Student: The target is a PPM-type phosphatase domain-containing protein: MFINKIGMEHLETGMNCQDYGYPEAYCPIVCDGCSQGKHSEVGAKLYCYLVGNCHMTREKAFVKMLNLFGDSPKTLKDYLGFTILELMTTADDFIVHYCGDGYIILEDNEGNVTFEELSDGEFPKYYIYNYIDGEYLSHYKDGVSFSQKSYPTSKYKKVGIASDGLRYILQADEELKQEFINCLKSGNELKTKLFINRNHKIFKDDVTIVF
The starting nanobody is: EVQLLESGGGLVQPGGSLRLSCAASGFRLKFSSMSWVRQAPGKGPEWVSGIYAVDGSTYYADSVQGRFTISRDNSKNTLYLQMNSLRAEDTAVYYCARAYYDEDSDSPNRFEVYSRGQGTLVTVSS

Here is the predicted structure of the unmutated complex.
């Protein structure tokens, strides 16, 4: 299931959706672009193409993007300020590598769905900070690296990843939250999209889900 | 803004030594793979030396192996090239460069340069 929906705040201001997702079954990717960046969805989309379709390492993909966009503070601000969640499934584990904030969606073998918030510090954490000095340099003196969480395939039948915009439905009343969970469990992409559209006032920020 | 400012070039006699410096700004040298590249008059660029960001491993072209030493001082955000036993064929403009280190390359030179400074001239002459 792949969801990529513009949030109400961006819709009301005429701004683009600044999230992007790569829903490929073997290595799905979710990126959440900086709201102050004018084109962070462009950078995120290119990252997903270079890593997902072209099979580049993260390092090579970022070097390629620096060559295309330049390496000035404008590049950081407008194009390359995005968070990254990557899911890899092995025979024994679901493995999430992450750089920044977001959510993990967990369905156990009994069909219970839970959400784990990924919090990676108090300040925006962008991989681009390894290549260009950023606004939060004093907090990343040792650079920016990916964190990892693993979930055994013996305990979980399905694991997904989502951008931080998921927080709004998780903070809604329990009836709406449970309706949303029922949509996710159904595996019905259209049903889930229709739910989000009916409840668009709740989804204030862009939301991207690969489940 | 990213800048690489080379210095320390000049005129030196054969057998002499020079130390080149490259002051980096706008990025952290500690996390960047770096190279020295040189270009002699009328010739194409030649890779000289590289340093791998992850483990600090150093690499040298055969033409300079044992004579040149690449190093960095992360506290000063500065890259160095110590050049000893200089020869006339070492005469070139020397560039400090940011590079991608390709672990999967079969080539002895695994450094792919993607940006460089303006260079500093080294002349080795009697």
């Amino acid at each position: 299931m792949f969801i990529n929906k513009i949030g109400m705040e961006h819709l009301e201001t005429g701004m683009n959706c600044q999230d992007y997702g790569y829903p490929e079954a073997y290595c799905p990717i979710v990126c959440d672009g900086c709201s102050q960046g004018k084109h962070s969805e462009v950078g995120a989309k290119l990252y997903c193409y270079l890593v997902g379709n072209c099979h580049m390492t993260r390092e090579k993909a970022f070097v390629k993007m620096l060559n295309l966009f330049g390496d000035s503070p404008k590049t950081l601000k407008d194009y390359l300020g995005f968070t990254i969640l990557e899911l890899m499934t092995t025979a024994d584990d679901f493995i999430v590598h992450y750089c920044g904030d977001g959510y993990i969606i967990l369905e156990d073998n009994e069909g219970n769905v839970t959400f784990e918030e990924l919090s990676d510090g108090e300040f925006p954490k962008y991989y681009i900070y390894n290549y260009i000095d950023g606004e939060y340099l004093s907090h990343y003196k040792d650079g920016v690296s990916f964190s990892q969480k693993s979930y055994p395939t013996s305990k979980y039948k399905k694991v997904g990843i989502a951008s931080d915009g998921l927080r709004y439905i998780l903070q809604a009343d329990e009836e709406l939250k449970q309706e949303f969970i029922n949509c996710l469990k159904s595996g019905n992409e259209l049903k889930t999209k229709l739910f989000i559209n009916r409840n668009h006032k709740i989804f204030k920020d862009d939301v991207t889900i690969v489940f | 803004e990213v800048q690489l400012l080379e210095s320390g070039g000049g005129l030196v006699q054969p057998g002499g030594s020079l130390r080149l410096s490259c002051a980096a700004s706008g990025f952290r040298l500690k996390f960047s793979s770096m190279s020295w590249v040189r270009q002699a008059p009328g010739k194409g660029p030649e890779w000289v030396s590289g340093i791998y960001a992850v483990d600090g491993s150093t690499y040298y072209a055969d033409s300079v192996q044992g004579r040149f030493t690449i190093s960095r001082d992360n506290s000063k955000n500065t890259l160095y090239l110590q050049m000893n036993s200089l020869r006339a064929e070492d005469t070139a403009v020397y560039y400090c460069a940011r590079a991608y280190y390709d672990e999967d390359s079969d080539s002895p030179n695994r450094f792919e340069v993607y940006s460089r400074g303006q260079g500093t001239l080294v002349t080795v002459s009697s």
All structures and outcomes here are computed predictions, untested by experiment.

The first step, numbering sequentially along each chain, is F27I+R98L+S115R. What happens?

Tutor: The binder's F27 backbone hydrogen-bonds to target D133. R98 forms a salt bridge with target D71 and bonds to the target's Y131 backbone, while S115 grazes D71. The combination is predicted to be very harmful. No reliable binding pose emerges, perhaps because leucine cannot replace arginine's polar contacts, though any of the mutations could contribute.

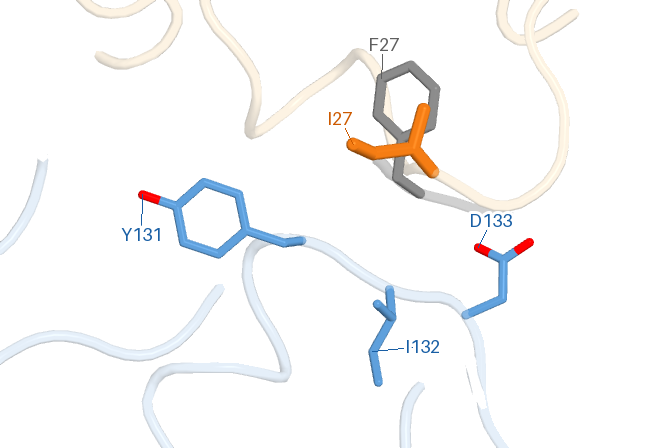
F27I is shown near target Y131, I132 and D133, with the old side chain gray, the new one orange and target residues blue. These views use one predicted model apiece and draw its polar contacts as dashes; the text goes by what most predictions agree on, which may be fewer bonds.

Student: What about R28N+S107D+P108D?

Tutor: R28 rests against target L137, while S107 and P108 in CDR3 make no lasting contact. The predicted effect is strongly negative, leaving the binder's placement uncertain. Removing a positive charge and adding two negative ones may suit this acidic site poorly.

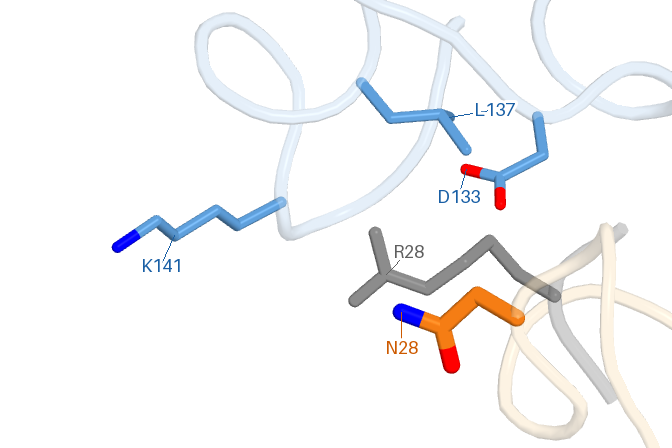
R28N is shown with target D133, L137 and K141.

Student: And S32L alone?

Tutor: S32 in CDR1 has no stable partner on the target. The mutation is favored by the calculation and gives the new working design. L32 packs against target Y131, probably supplying nonpolar surface that serine lacks. Binder Y114 also gains Y131, and F31 gains target N130 and L137, although F27's hydrogen bond and R28's packing are lost.

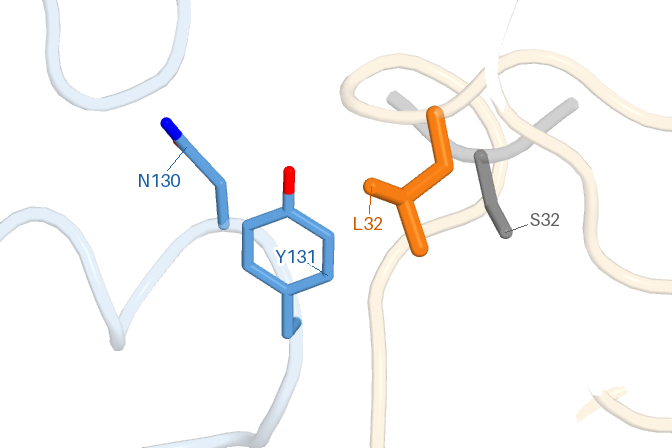
S32L is shown beside target N130 and Y131.

Student: From there, what does R28F+L32S+Y114A do?

Tutor: R28 now only brushes target D133 and L137. L32 and Y114 both lean on target Y131, and Y114 also meets target V63. This step is strongly disfavored, with no dependable pose. Shrinking both side chains around Y131 plausibly strips away useful packing.

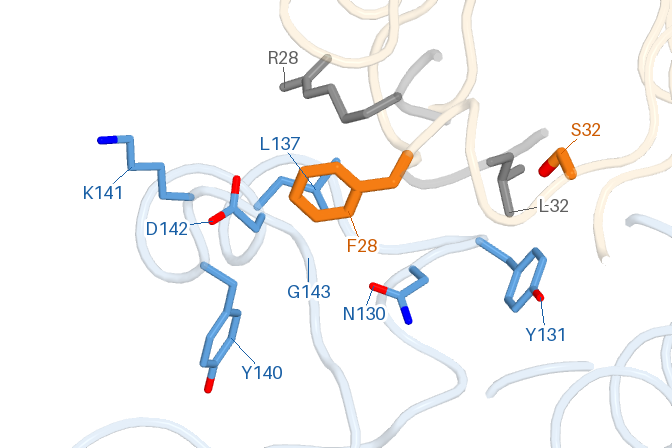
R28F and L32S are shown near target Y131, L137 and K141.

Student: How does G26H+F27R+K30W fare?

Tutor: G26 bonds backbone to backbone with target D133, F27 skims target Y131 through D133, and K30 pairs with target D142. The predicted effect is sharply negative. Without a credible pose, crowding of CDR1 by bulkier residues is only a guess.

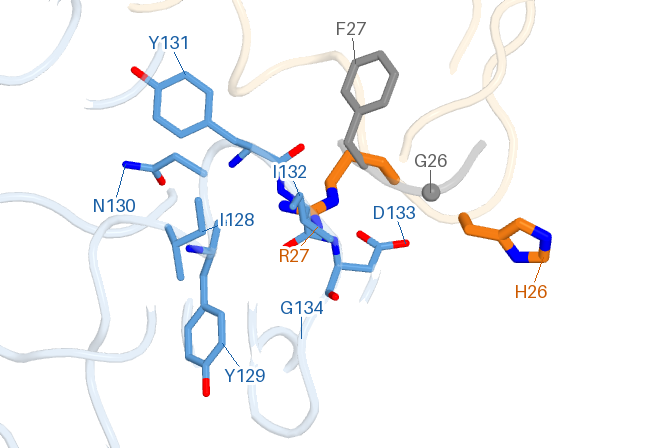
G26H and F27R are laid onto the earlier design's pose, near target Y131, I132 and D133.

Student: What about R28G+F31Y+L32S?

Tutor: R28 lightly touches target D133 and L137, F31 lies against target N130, L137 and K141 through G143, and L32 meets target Y131. The calculation strongly disfavors this set and finds no convincing pose. Losing the leucine probably contributes, but its effect cannot be separated from the others.

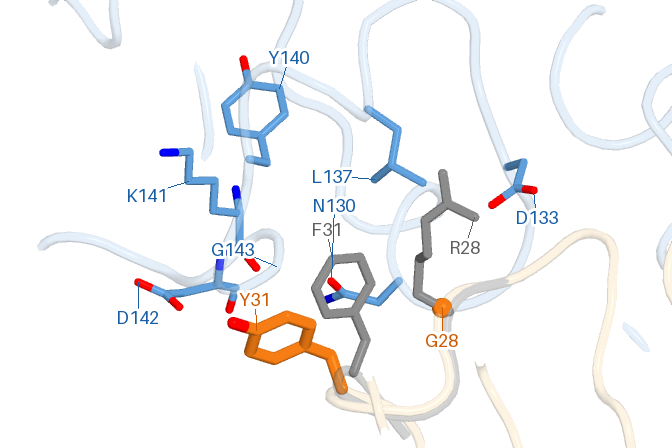
R28G and F31Y are laid onto the earlier design's pose, near target N130, D133, L137 and D142.

Student: And Y114K by itself?

Tutor: Y114 in CDR3 sits against target V63 and Y131. Replacing it is predicted to be very harmful, and the binder has no clear placement. A flexible, charged lysine is probably a poor substitute for a ring on this largely nonpolar patch.

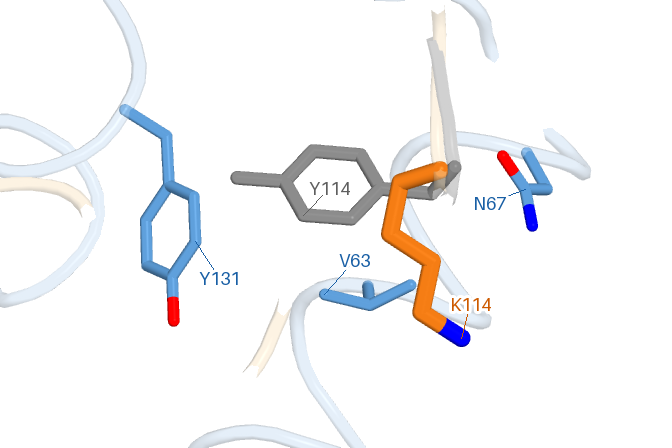
Y114K is laid onto the earlier design's pose, beside target V63, N67 and Y131.

Student: What happens with F31V+L32N+D106P?

Tutor: F31 covers target N130, L137 and K141 through G143, L32 touches target Y131, and D106 has no regular partner. The predicted effect is positive, so this becomes the working design. V31 keeps target N130, D142 and G143, N32 hydrogen-bonds to the N130 backbone, and P106 makes no lasting contact. Binder F27 regains its bond to D133, while R28 packs against L137 and bonds to the K141 backbone. A smaller residue at 31 may let R28 settle in, though no mutation is isolated here.

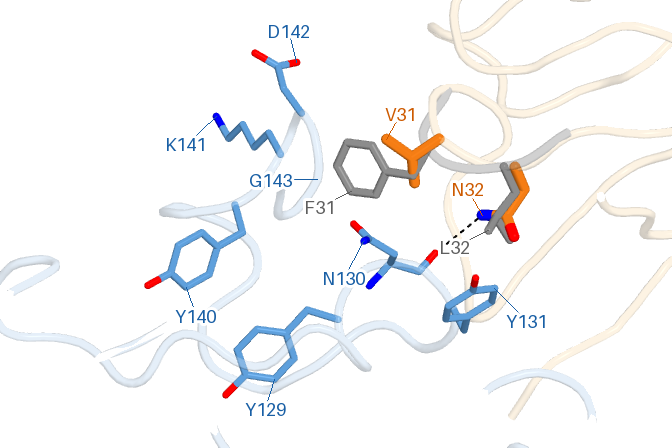
F31V and L32N are shown with target N130, Y131, D142 and G143.

Student: How about V31L+N32L+A53N?

Tutor: V31 and N32 hold the contacts just described, and A53 in CDR2 has no consistent one. This step is predicted to be helpful and is carried forward as the working design. L31 lies against target D142 and G143, L32 trades the hydrogen bond for packing with target Y131, and N53 stays unengaged. The leucines may offer a good nonpolar fit without a ring's bulk, but the credit belongs to the whole set.

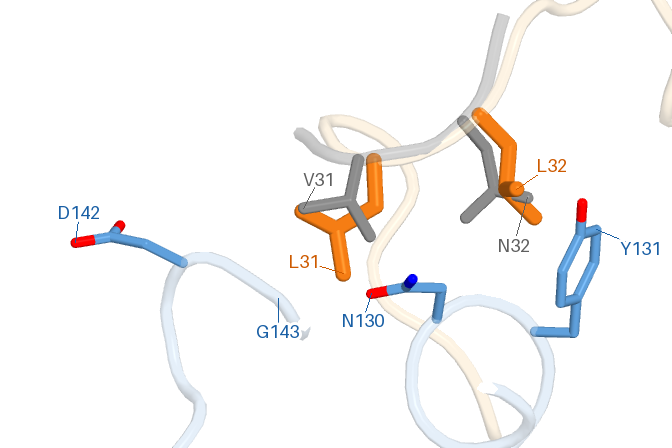
V31L and N32L are shown with target N130, Y131, D142 and G143.

Student: What does K30Q do?

Tutor: K30 bonds to the target's K141 backbone and forms a salt bridge with its D142. The mutation is predicted to be harmless but no improvement, so the working design keeps lysine. Q30 only grazes those residues, while binder R28 gains packing against K141. Either that compensates, or the salt bridge adds little.

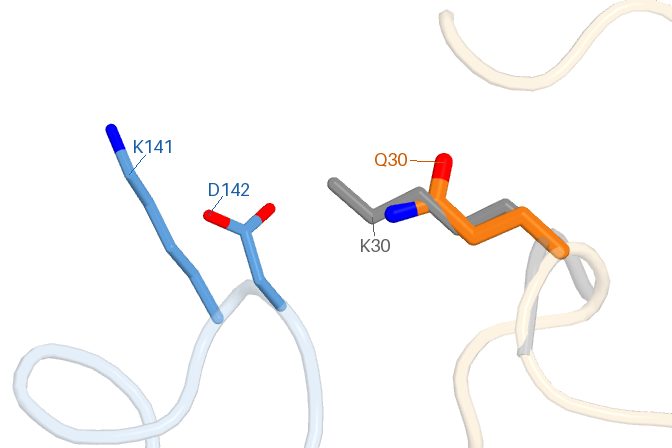
K30Q is shown beside target K141 and D142.

Student: And R28N+L31F+L32S?

Tutor: R28 now bonds to the target backbone at Y129, Y140 and K141, forms a salt bridge with D133 and rests on L137. L31 meets target D142 and G143, and L32 meets Y131. The predicted effect is strongly negative. N28 merely brushes D133, and neither S32 nor binder Y114 packs against Y131. F31 adds target N130 and K141, apparently too little to compensate. Asparagine probably lacks the reach and charge for arginine's network.

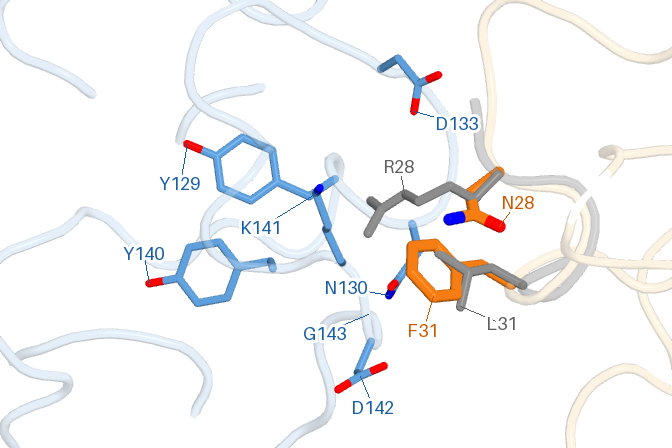
R28N and L31F are shown near target Y129, N130, D133 and K141.

Student: What about G26F+L32F+Y100N?

Tutor: G26 bonds to the target's D133 backbone, L32 contacts target Y131, and Y100 lies along the target helix at E59, K60 and V63. The calculation heavily disfavors this step, yielding no trustworthy pose. New rings may crowd CDR1 while asparagine leaves the helix uncovered.

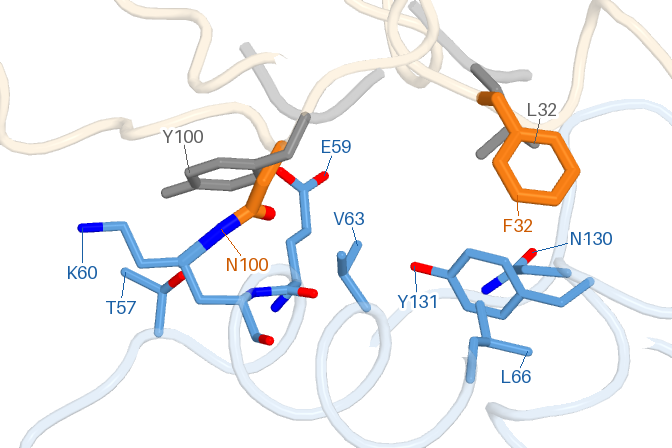
Y100N and L32F are shown near target E59, K60, V63 and Y131.

Student: How does F27P+K30W+Y114W turn out?

Tutor: F27's backbone bonds to target D133, K30 engages target K141 and D142, and Y114 covers target V63 and Y131. These mutations are predicted to be very harmful together, and no pose is well supported. Proline lacks a backbone hydrogen-bond donor and tryptophan may be too large, but the cause is unresolved.

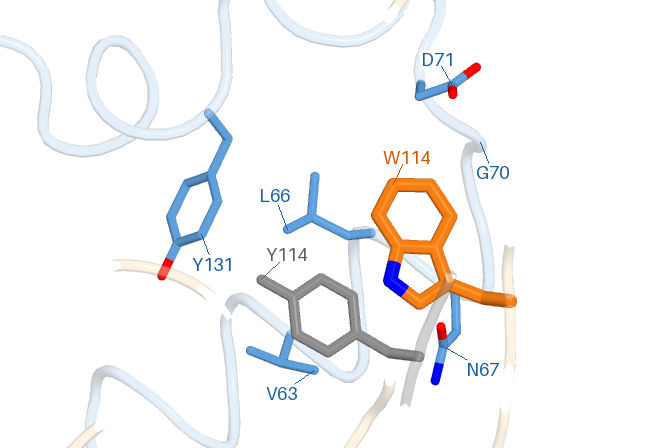
Y114W is shown near target V63, L66, N67 and Y131.

Student: And R28N+L31F+N109Y?

Tutor: R28 holds its network of polar contacts, L31 touches target D142 and G143, and N109 has no steady partner. This step is disfavored by the calculation. Again N28 only skims target D133 and F31 adds target N130 and K141, while Y109 remains unengaged. The setback is smaller than with R28N+L31F+L32S, plausibly because L32 stays, although N109Y also differs.

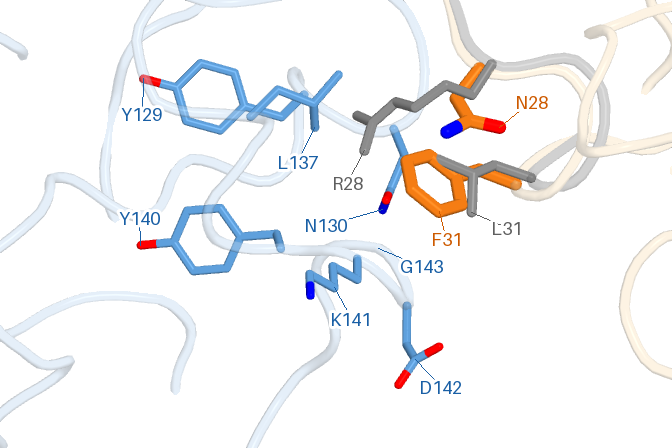
R28N and L31F are shown near target N130, L137, Y140 and K141.

Student: What does K30F+Y100F+S115M do?

Tutor: K30 bonds to target K141 and D142, Y100 lies on target E59, K60 and V63, and S115 grazes target D71. The predicted effect is strongly negative. F100 keeps the helix contacts, but F30 scarcely reaches K141 and M115 has no stable contact. Binder V2 loses target D71, F27 loses its bond to D133, and R28 swaps its Y129 backbone bond for one to L137. Binder Y114 gains target L66. These scattered changes suggest a shifted fit, with no single culprit identifiable.

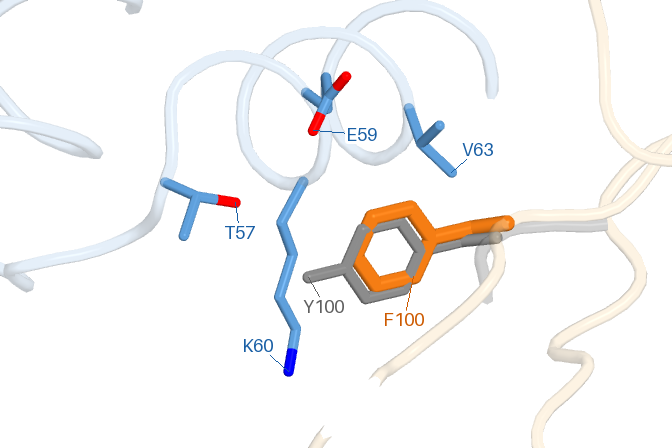
Y100F is shown with target T57, E59, K60 and V63.

Student: Which design comes out best overall?

Tutor: The working design reached with V31L+N32L+A53N: EVQLLESGGGLVQPGGSLRLSCAASGFRLKLLSMSWVRQAPGKGPEWVSGIYNVDGSTYYADSVQGRFTISRDNSKNTLYLQMNSLRAEDTAVYYCARAYYDEDSPSPNRFEVYSRGQGTLVTVSS
It differs from the start by F31L+S32L+A53N+D106P and is strongly favored over it, with moderate confidence in the predicted interface.

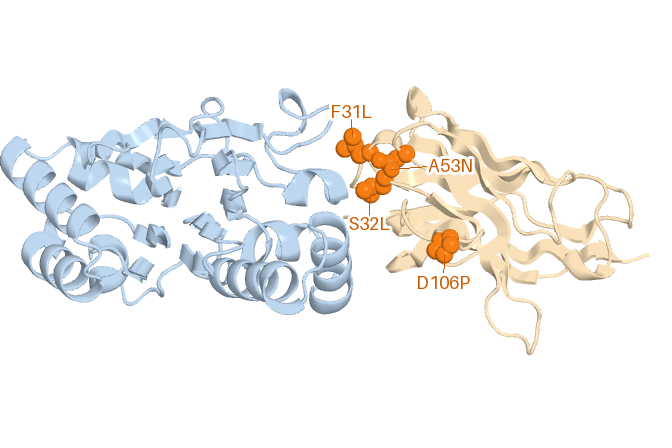
The final complex is shown with the target pale blue, the binder pale orange and side chains that differ from the start as orange spheres.

Student: What does this target want from a binder?

Tutor: In CDR1, the predictions favor a long, positive arginine at 28, reaching target D133 and nearby backbone groups. They favor a modest aliphatic residue at 31 and leucine at 32 against target Y131, although asparagine at 32 also appears in a helpful combination. Binder G26 and F27 hold D133 through their backbones, while position 30 accepts glutamine as well as lysine.

In CDR3, the favored designs keep R98 paired with target D71, which framework V2 also touches, Y100 along the target helix, and Y114 against target V63 and Y131. Positions 53 and 106 have no contacts that explain a benefit.

The clearest thing to avoid is lysine at 114. The predictions also disfavor replacing R28, R98 or Y100, or placing large rings at 26 or 30, though that evidence comes only from combined mutations.